Interviewer: A tryptophan juts from a loop at this site on the target, a bacterial GIY-YIG domain-containing protein. Facing it is a helical minibinder of 74 residues.

The target sequence is MKQPAIYVISNVHNTVLYIGVTSNLVQRIYQHKEKLIGGYSAKYNLTKLVYFELFNDMENVIVREKRLKQWHRRWKNRLIGGVNPNWRDLYPDII

The starting binder is ESEEEAMEIFLLLAEILTTLIRVYRRGARSPAVRRQINGLKSLLVEFAEEYGGSVESAVSSFMSYVEELEEEDQ

Predicted complex (target, then binder):
């Protein structure tokens, strides 16, 4: 794996969030934006990258993902807003 | 929120910031990652002010550790 990462994508209105993991953040977000990944993210048109974390290993990614998924939505919003106050699409920043 | 809940939130935020700093130091030195680090620092300060007490003390001690972590070690 080249770059373990956690990411959060949202719809335009930031009302639906999806937390995912990957070893290639740029490719994965591209796939979401092109609707190449089906399911929940495609159903709700989740294509805006609002948050990401980079890791050195996948074990820590998996542990972090489980903890973040269990957080109350209020705290997920506060974490994202802390690092991305305008809730902008961060995709231009990683390509 | 209870003090116990606030401490659990602090611990996760601390893990996130520690991980980002280590990744940043090892080569992912992009402006985007630096911005995330700074945002998390600001969030931790706000969190300490909001909850006070043991949470504020823990954040203060952790921020001192962050300063050590950000220095290059040879």
């Amino acid at each position: 794996m080249k770059q373990p990462a956690i990411y959060v994508i949202s719809n335009v209105h930031n009302t639906v969030l999806y937390i995912g993991v990957t070893s290639n953040l740029v490719q994965r977000i591209y796939q979401h934006k092109e609707k190449l990944i089906g399911g929940y993210s495609a159903k709700y048109n989740l294509t805006k990258l609002v948050y990401f974390e980079l890791f050195n290993d996948m074990e820590n990614v998996i542990v972090r993902e489980k903890r973040l998924k269990q957080w109350h939505r209020r705290w997920k919003n506060r974490l994202i807003g802390g690092v991305n106050p305008n809730w902008r699409d961060l995709y231009p920043d990683i390509i | 929120e209870s003090e116990e809940e606030a401490m659990e939130i602090f611990l996760l935020l601390a893990e996130i910031l520690t991980t980002l700093i280590r990744v940043y130091r090892r080569g992912a030195r992009s402006p985007a990652v630096r911005r995330q680090i700074n945002g998390l620092k600001s969030l931790l300060v706000e969190f300490a002010e909001e909850y006070g007490g043991s949470v504020e003390s823990a954040v203060s001690s952790f921020m001192s550790y962050v300063e050590e972590l950000e220095e290059e070690d040879q």

How are the mutants judged?

Designer: Structures and outcomes alike are computed, not measured: each change in binding reflects how a structure prediction model rates that mutant's interface. Each is compared with the parent sequence, the best design so far.

Interviewer: What does F47Y do in the binder's second helix?

Designer: Predicted affinity holds level, so the parent sequence stays. Either ring rests on the target's W75, and the added hydroxyl brings no evident benefit.

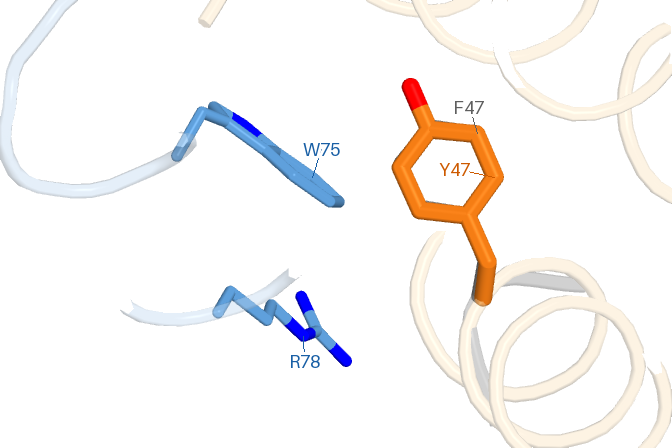
F47Y beside target W75 and R78, with the old side chain gray, the new one orange and target residues blue. Here and below, any dashes link polar atoms that lie close in one sampled model; the description keeps to bonds found in a majority of the models.

Interviewer: And L12F, in the first helix?

Designer: Predicted affinity rises, and this becomes the parent sequence. Leucine lies against the target's R67 and W71; phenylalanine also reaches R64 and L68. The broader ring probably covers more nonpolar surface, including the arginines' hydrocarbon stems. Elsewhere, binder E5 gains a salt bridge to target R74, while binder E15 loses a backbone hydrogen bond to target R64.

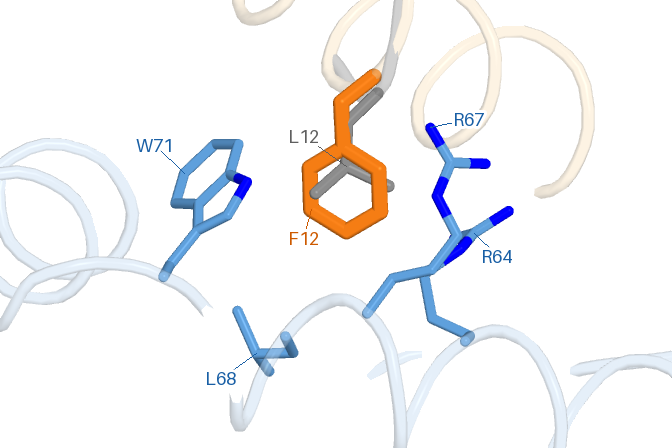
L12F among target R64, R67, L68 and W71.

Interviewer: What about I16W, a turn further along?

Designer: It is a far poorer predicted binder. Isoleucine nestles against the target's E53, R64 and L79, whereas the mutant cannot be placed reliably on the target. The indole is probably too bulky for that space.

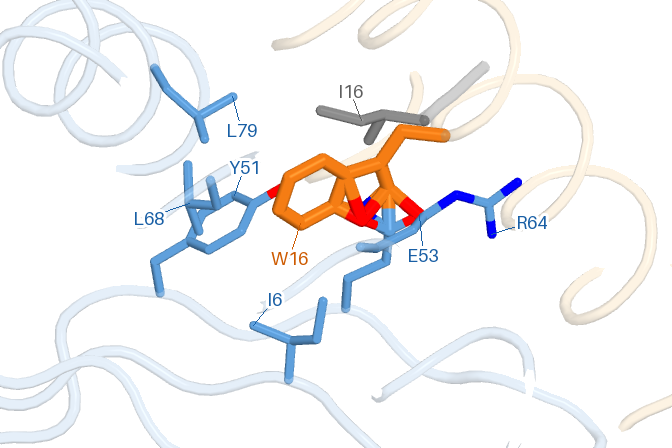
I16W with target E53, R64, L68 and L79.

Interviewer: How does F12W fare?

Designer: Predicted affinity falls sharply, so F12 stays. Tryptophan touches the same target residues as phenylalanine, but binder I16 loses contact with target R64 and L79. Despite small gains elsewhere, the larger ring seems to dislodge its neighbour.

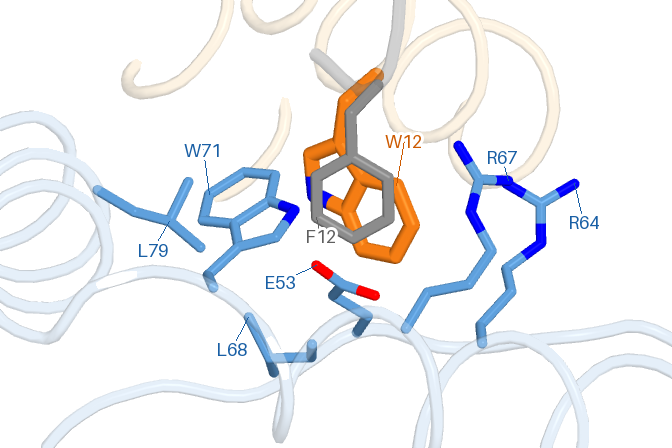
F12W near target R64, R67, L68, W71 and L79.

Interviewer: What happens with V23I, later in that helix?

Designer: There is a large drop in predicted affinity. Both side chains meet the target's L54 and F55, but binder T19 no longer lies against F55. Even one added carbon may crowd this patch.

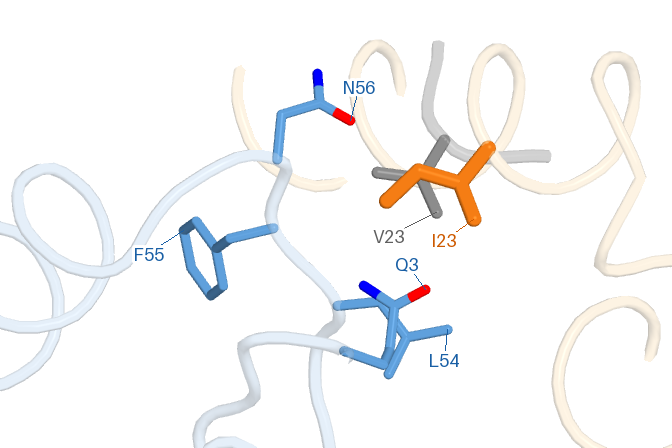
V23I facing target L54, F55 and N56.

Interviewer: And G39S, in the second helix?

Designer: That mutant is a poorer predicted binder. Glycine only grazes the target's G82 and V83, while serine presses on V83. The helices may approach too closely here to welcome a side chain.

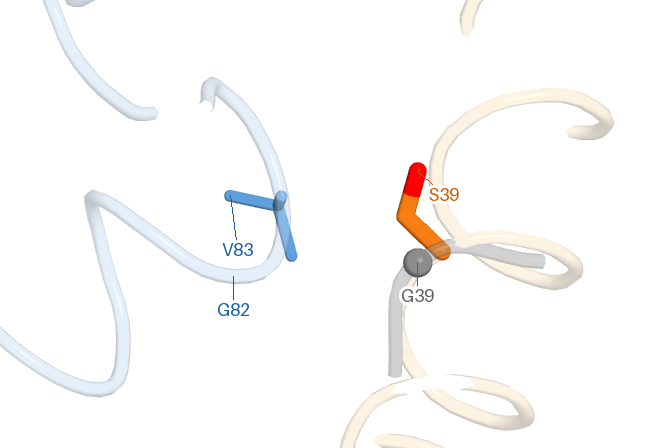
G39S opposite target G82 and V83.

Interviewer: What does T19Y do in the first helix?

Designer: Predicted affinity falls steeply. Threonine touches the target's F55 and hydrogen-bonds to its R64; with tyrosine, no dependable complex emerges. A long aromatic side chain presumably cannot do both jobs in the same space.

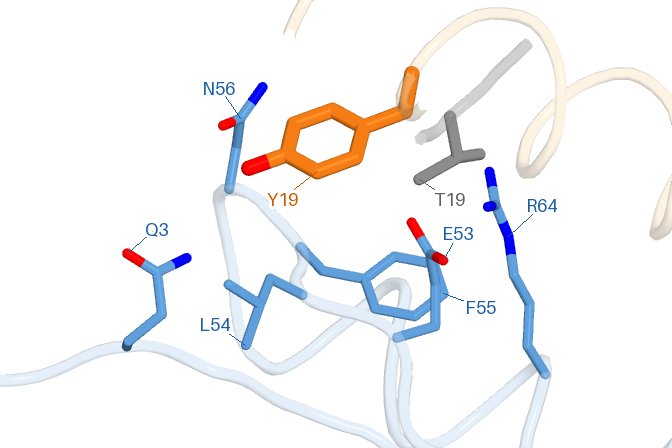
T19Y near target E53, F55 and R64.

Interviewer: How about E46D, in the second helix?

Designer: Predicted affinity is about the same, and E46 stays. Either acid only brushes the target's R78, so shortening it apparently costs little.

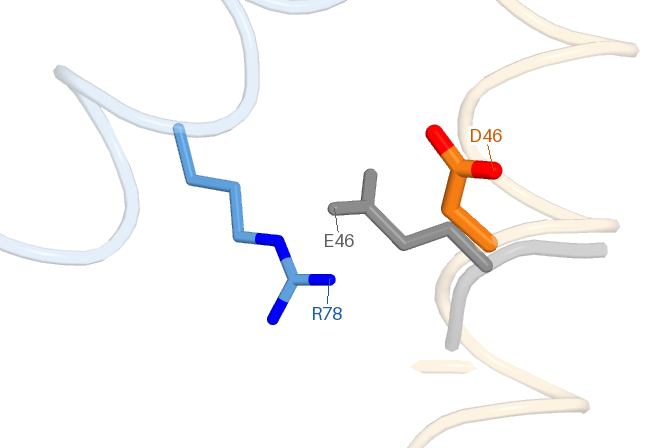
E46D beside target R78.

Interviewer: And V23E?

Designer: It makes a much poorer predicted binder. Valine's fit against target L54 and F55 gives way to an uncertain binding arrangement. A charged group is probably costly to bury against those nonpolar residues.

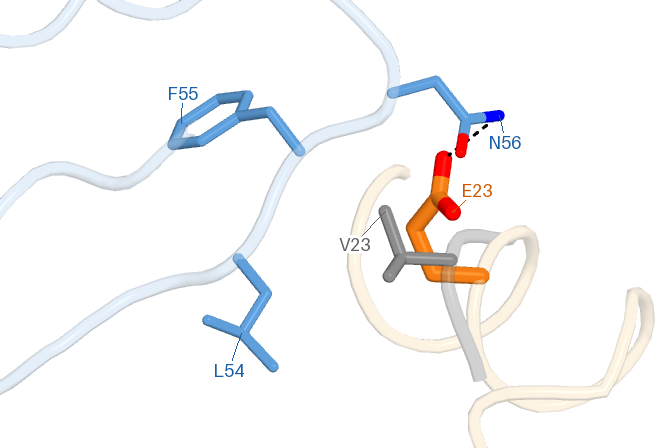
V23E with target L54, F55 and N56.

Interviewer: What comes of F47V?

Designer: Predicted affinity hardly moves, and the parent sequence stands. Valine still reaches the target's W75, suggesting that this contact needs no aromatic ring.

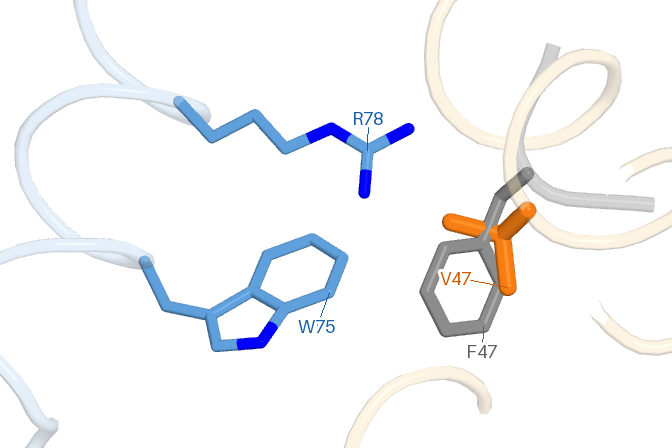
F47V next to target W75 and R78.

Interviewer: What about L20A, in the first helix?

Designer: Predicted affinity rises greatly, and the swap joins L12F in the parent sequence. Leucine only skims the target's L54, and alanine makes no lasting contact, so the contacts don't explain the gain. Less bulk might let the binder settle better. The salt bridge from binder E5 to target R74 disappears, as it does with E46D and several poorer mutants, so it seems not to decide outcomes.

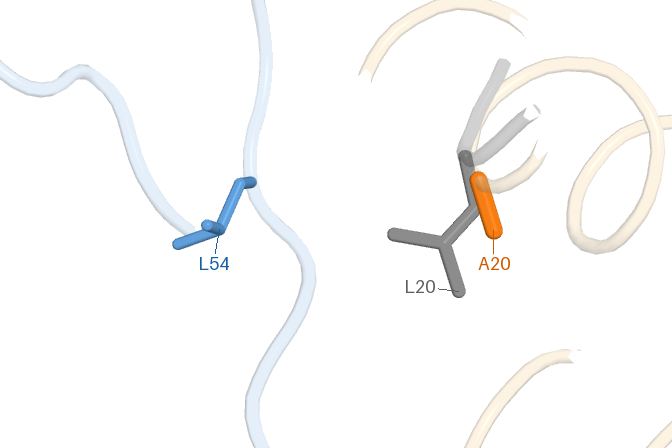
L20A near target L54.

Interviewer: And E49R, in the second helix?

Designer: Predicted affinity is essentially unchanged, so the swap is left behind. Neither residue keeps in touch with the target, which may be why reversing the charge matters little.

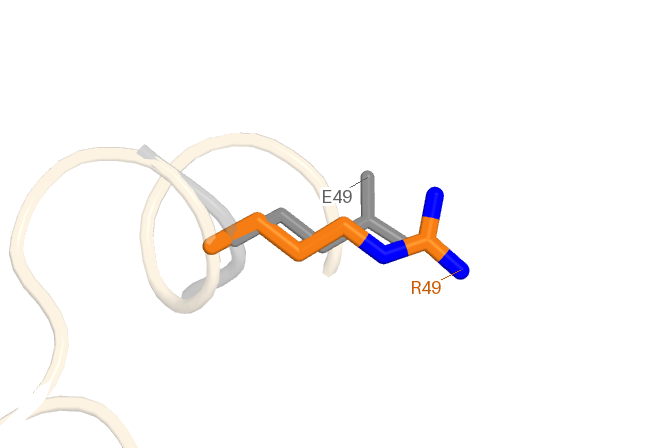
E49R, with no target residue close enough to draw.

Interviewer: How does R26K+S30T+A32I+F47Y fare?

Designer: It is a better predicted binder, and all four swaps enter the parent sequence. In the second helix, binder I32 lies against target F52 and D93, which alanine scarcely reaches. As before the swaps, binder position 26 grazes target N56, loop position 30 has no steady partner, and position 47 rests on target W75. The fuller contact at 32 is a plausible cause, but no mutant isolates it.

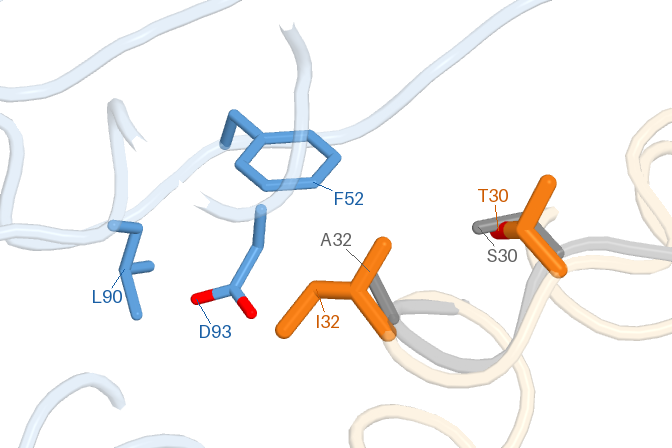
S30T+A32I with target F52, L90 and D93.

Interviewer: What does F62L do in the third helix?

Designer: Predicted affinity stays level, and F62 remains. Neither side chain engages the target steadily.

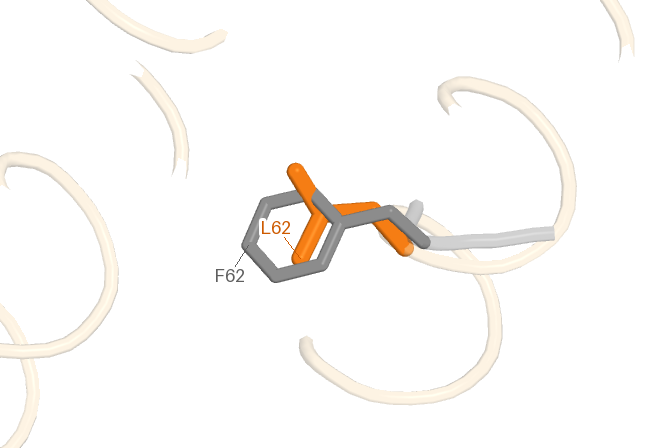
F62L, with no target residue near enough to show.

Interviewer: And E1S+I16N+T19Y+V23Y?

Designer: Predicted affinity falls a long way, and the mutant has no trustworthy placement. In the parent sequence, binder E1 merely brushes target R74 and W75, while binder I16, T19 and V23 cover the patch around target F55 and R64. T19Y is very damaging alone in an earlier parent sequence, but the swaps' shares here cannot be separated.

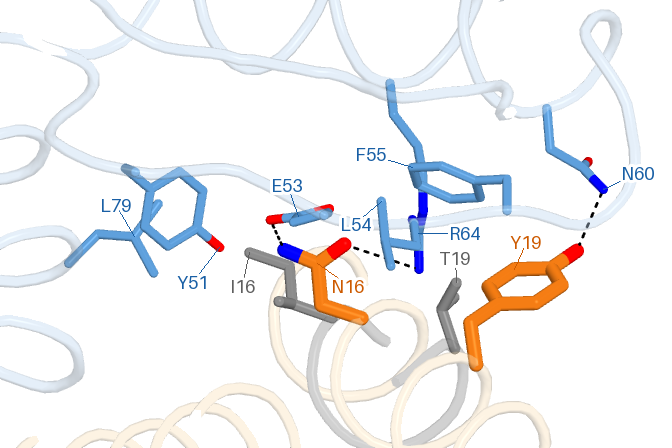
I16N+T19Y among target E53, F55, R64 and L79.

Interviewer: What about S64A, in the binder's third helix?

Designer: It is a comparable predicted binder and is not carried forward. Neither serine nor alanine holds a target contact there.

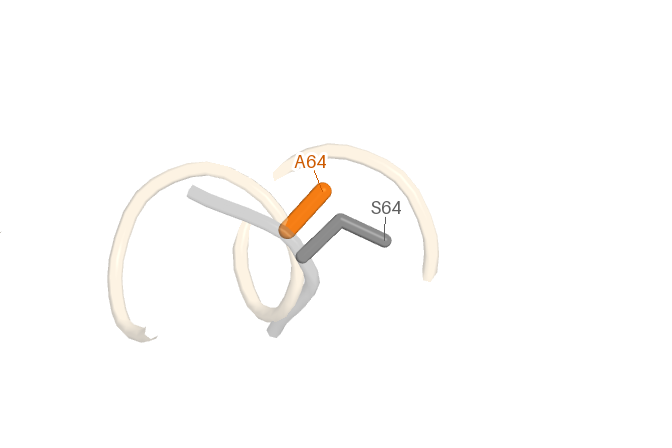
S64A, with no target residue within drawing range.

Interviewer: Which design comes out best overall?

Designer: The one carrying L12F+L20A+R26K+S30T+A32I+F47Y, a far better predicted binder than the start, with a confidently modelled interface.

Its sequence is ESEEEAMEIFLFLAEILTTAIRVYRKGARTPIVRRQINGLKSLLVEYAEEYGGSVESAVSSFMSYVEELEEEDQ

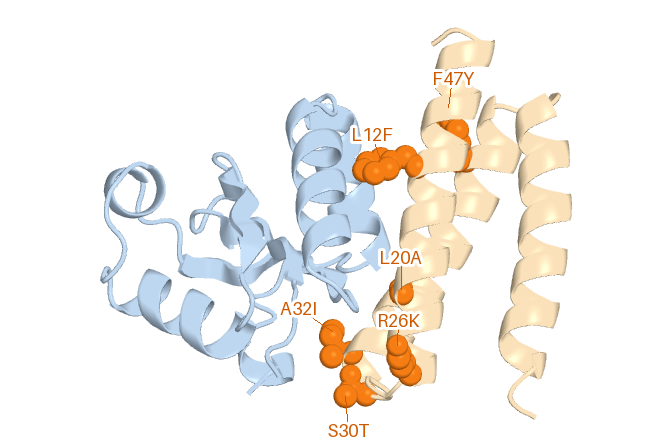
The final complex, with the target pale blue, the binder pale orange and side chains that differ from the start as orange spheres.

Interviewer: So what does this target want from a binder?

Designer: The predictions favor closely sized side chains along the binder's first helix. Phenylalanine at 12 suits the surface between target R64 and W71 better than leucine or tryptophan. Isoleucine at 16 reaches target L79, threonine at 19 links target F55 and R64, and valine at 23 fits target L54 and F55. At 20, alanine is much preferred to leucine.

On the second helix, they favor glycine over serine at 39 and accept isoleucine at 32, while phenylalanine, tyrosine or valine at 47 can cover target W75. Other modelled contacts there go untested: binder Q36 hydrogen-bonds to the backbone of target F52, binder L40 and L43 meet target V83 and L79 respectively, and binder R35 and E50 pair with target D93 and R78.

What the predictions disfavor is tryptophan at binder position 12, added bulk at 16, 19 or 23, and negative charge at 23.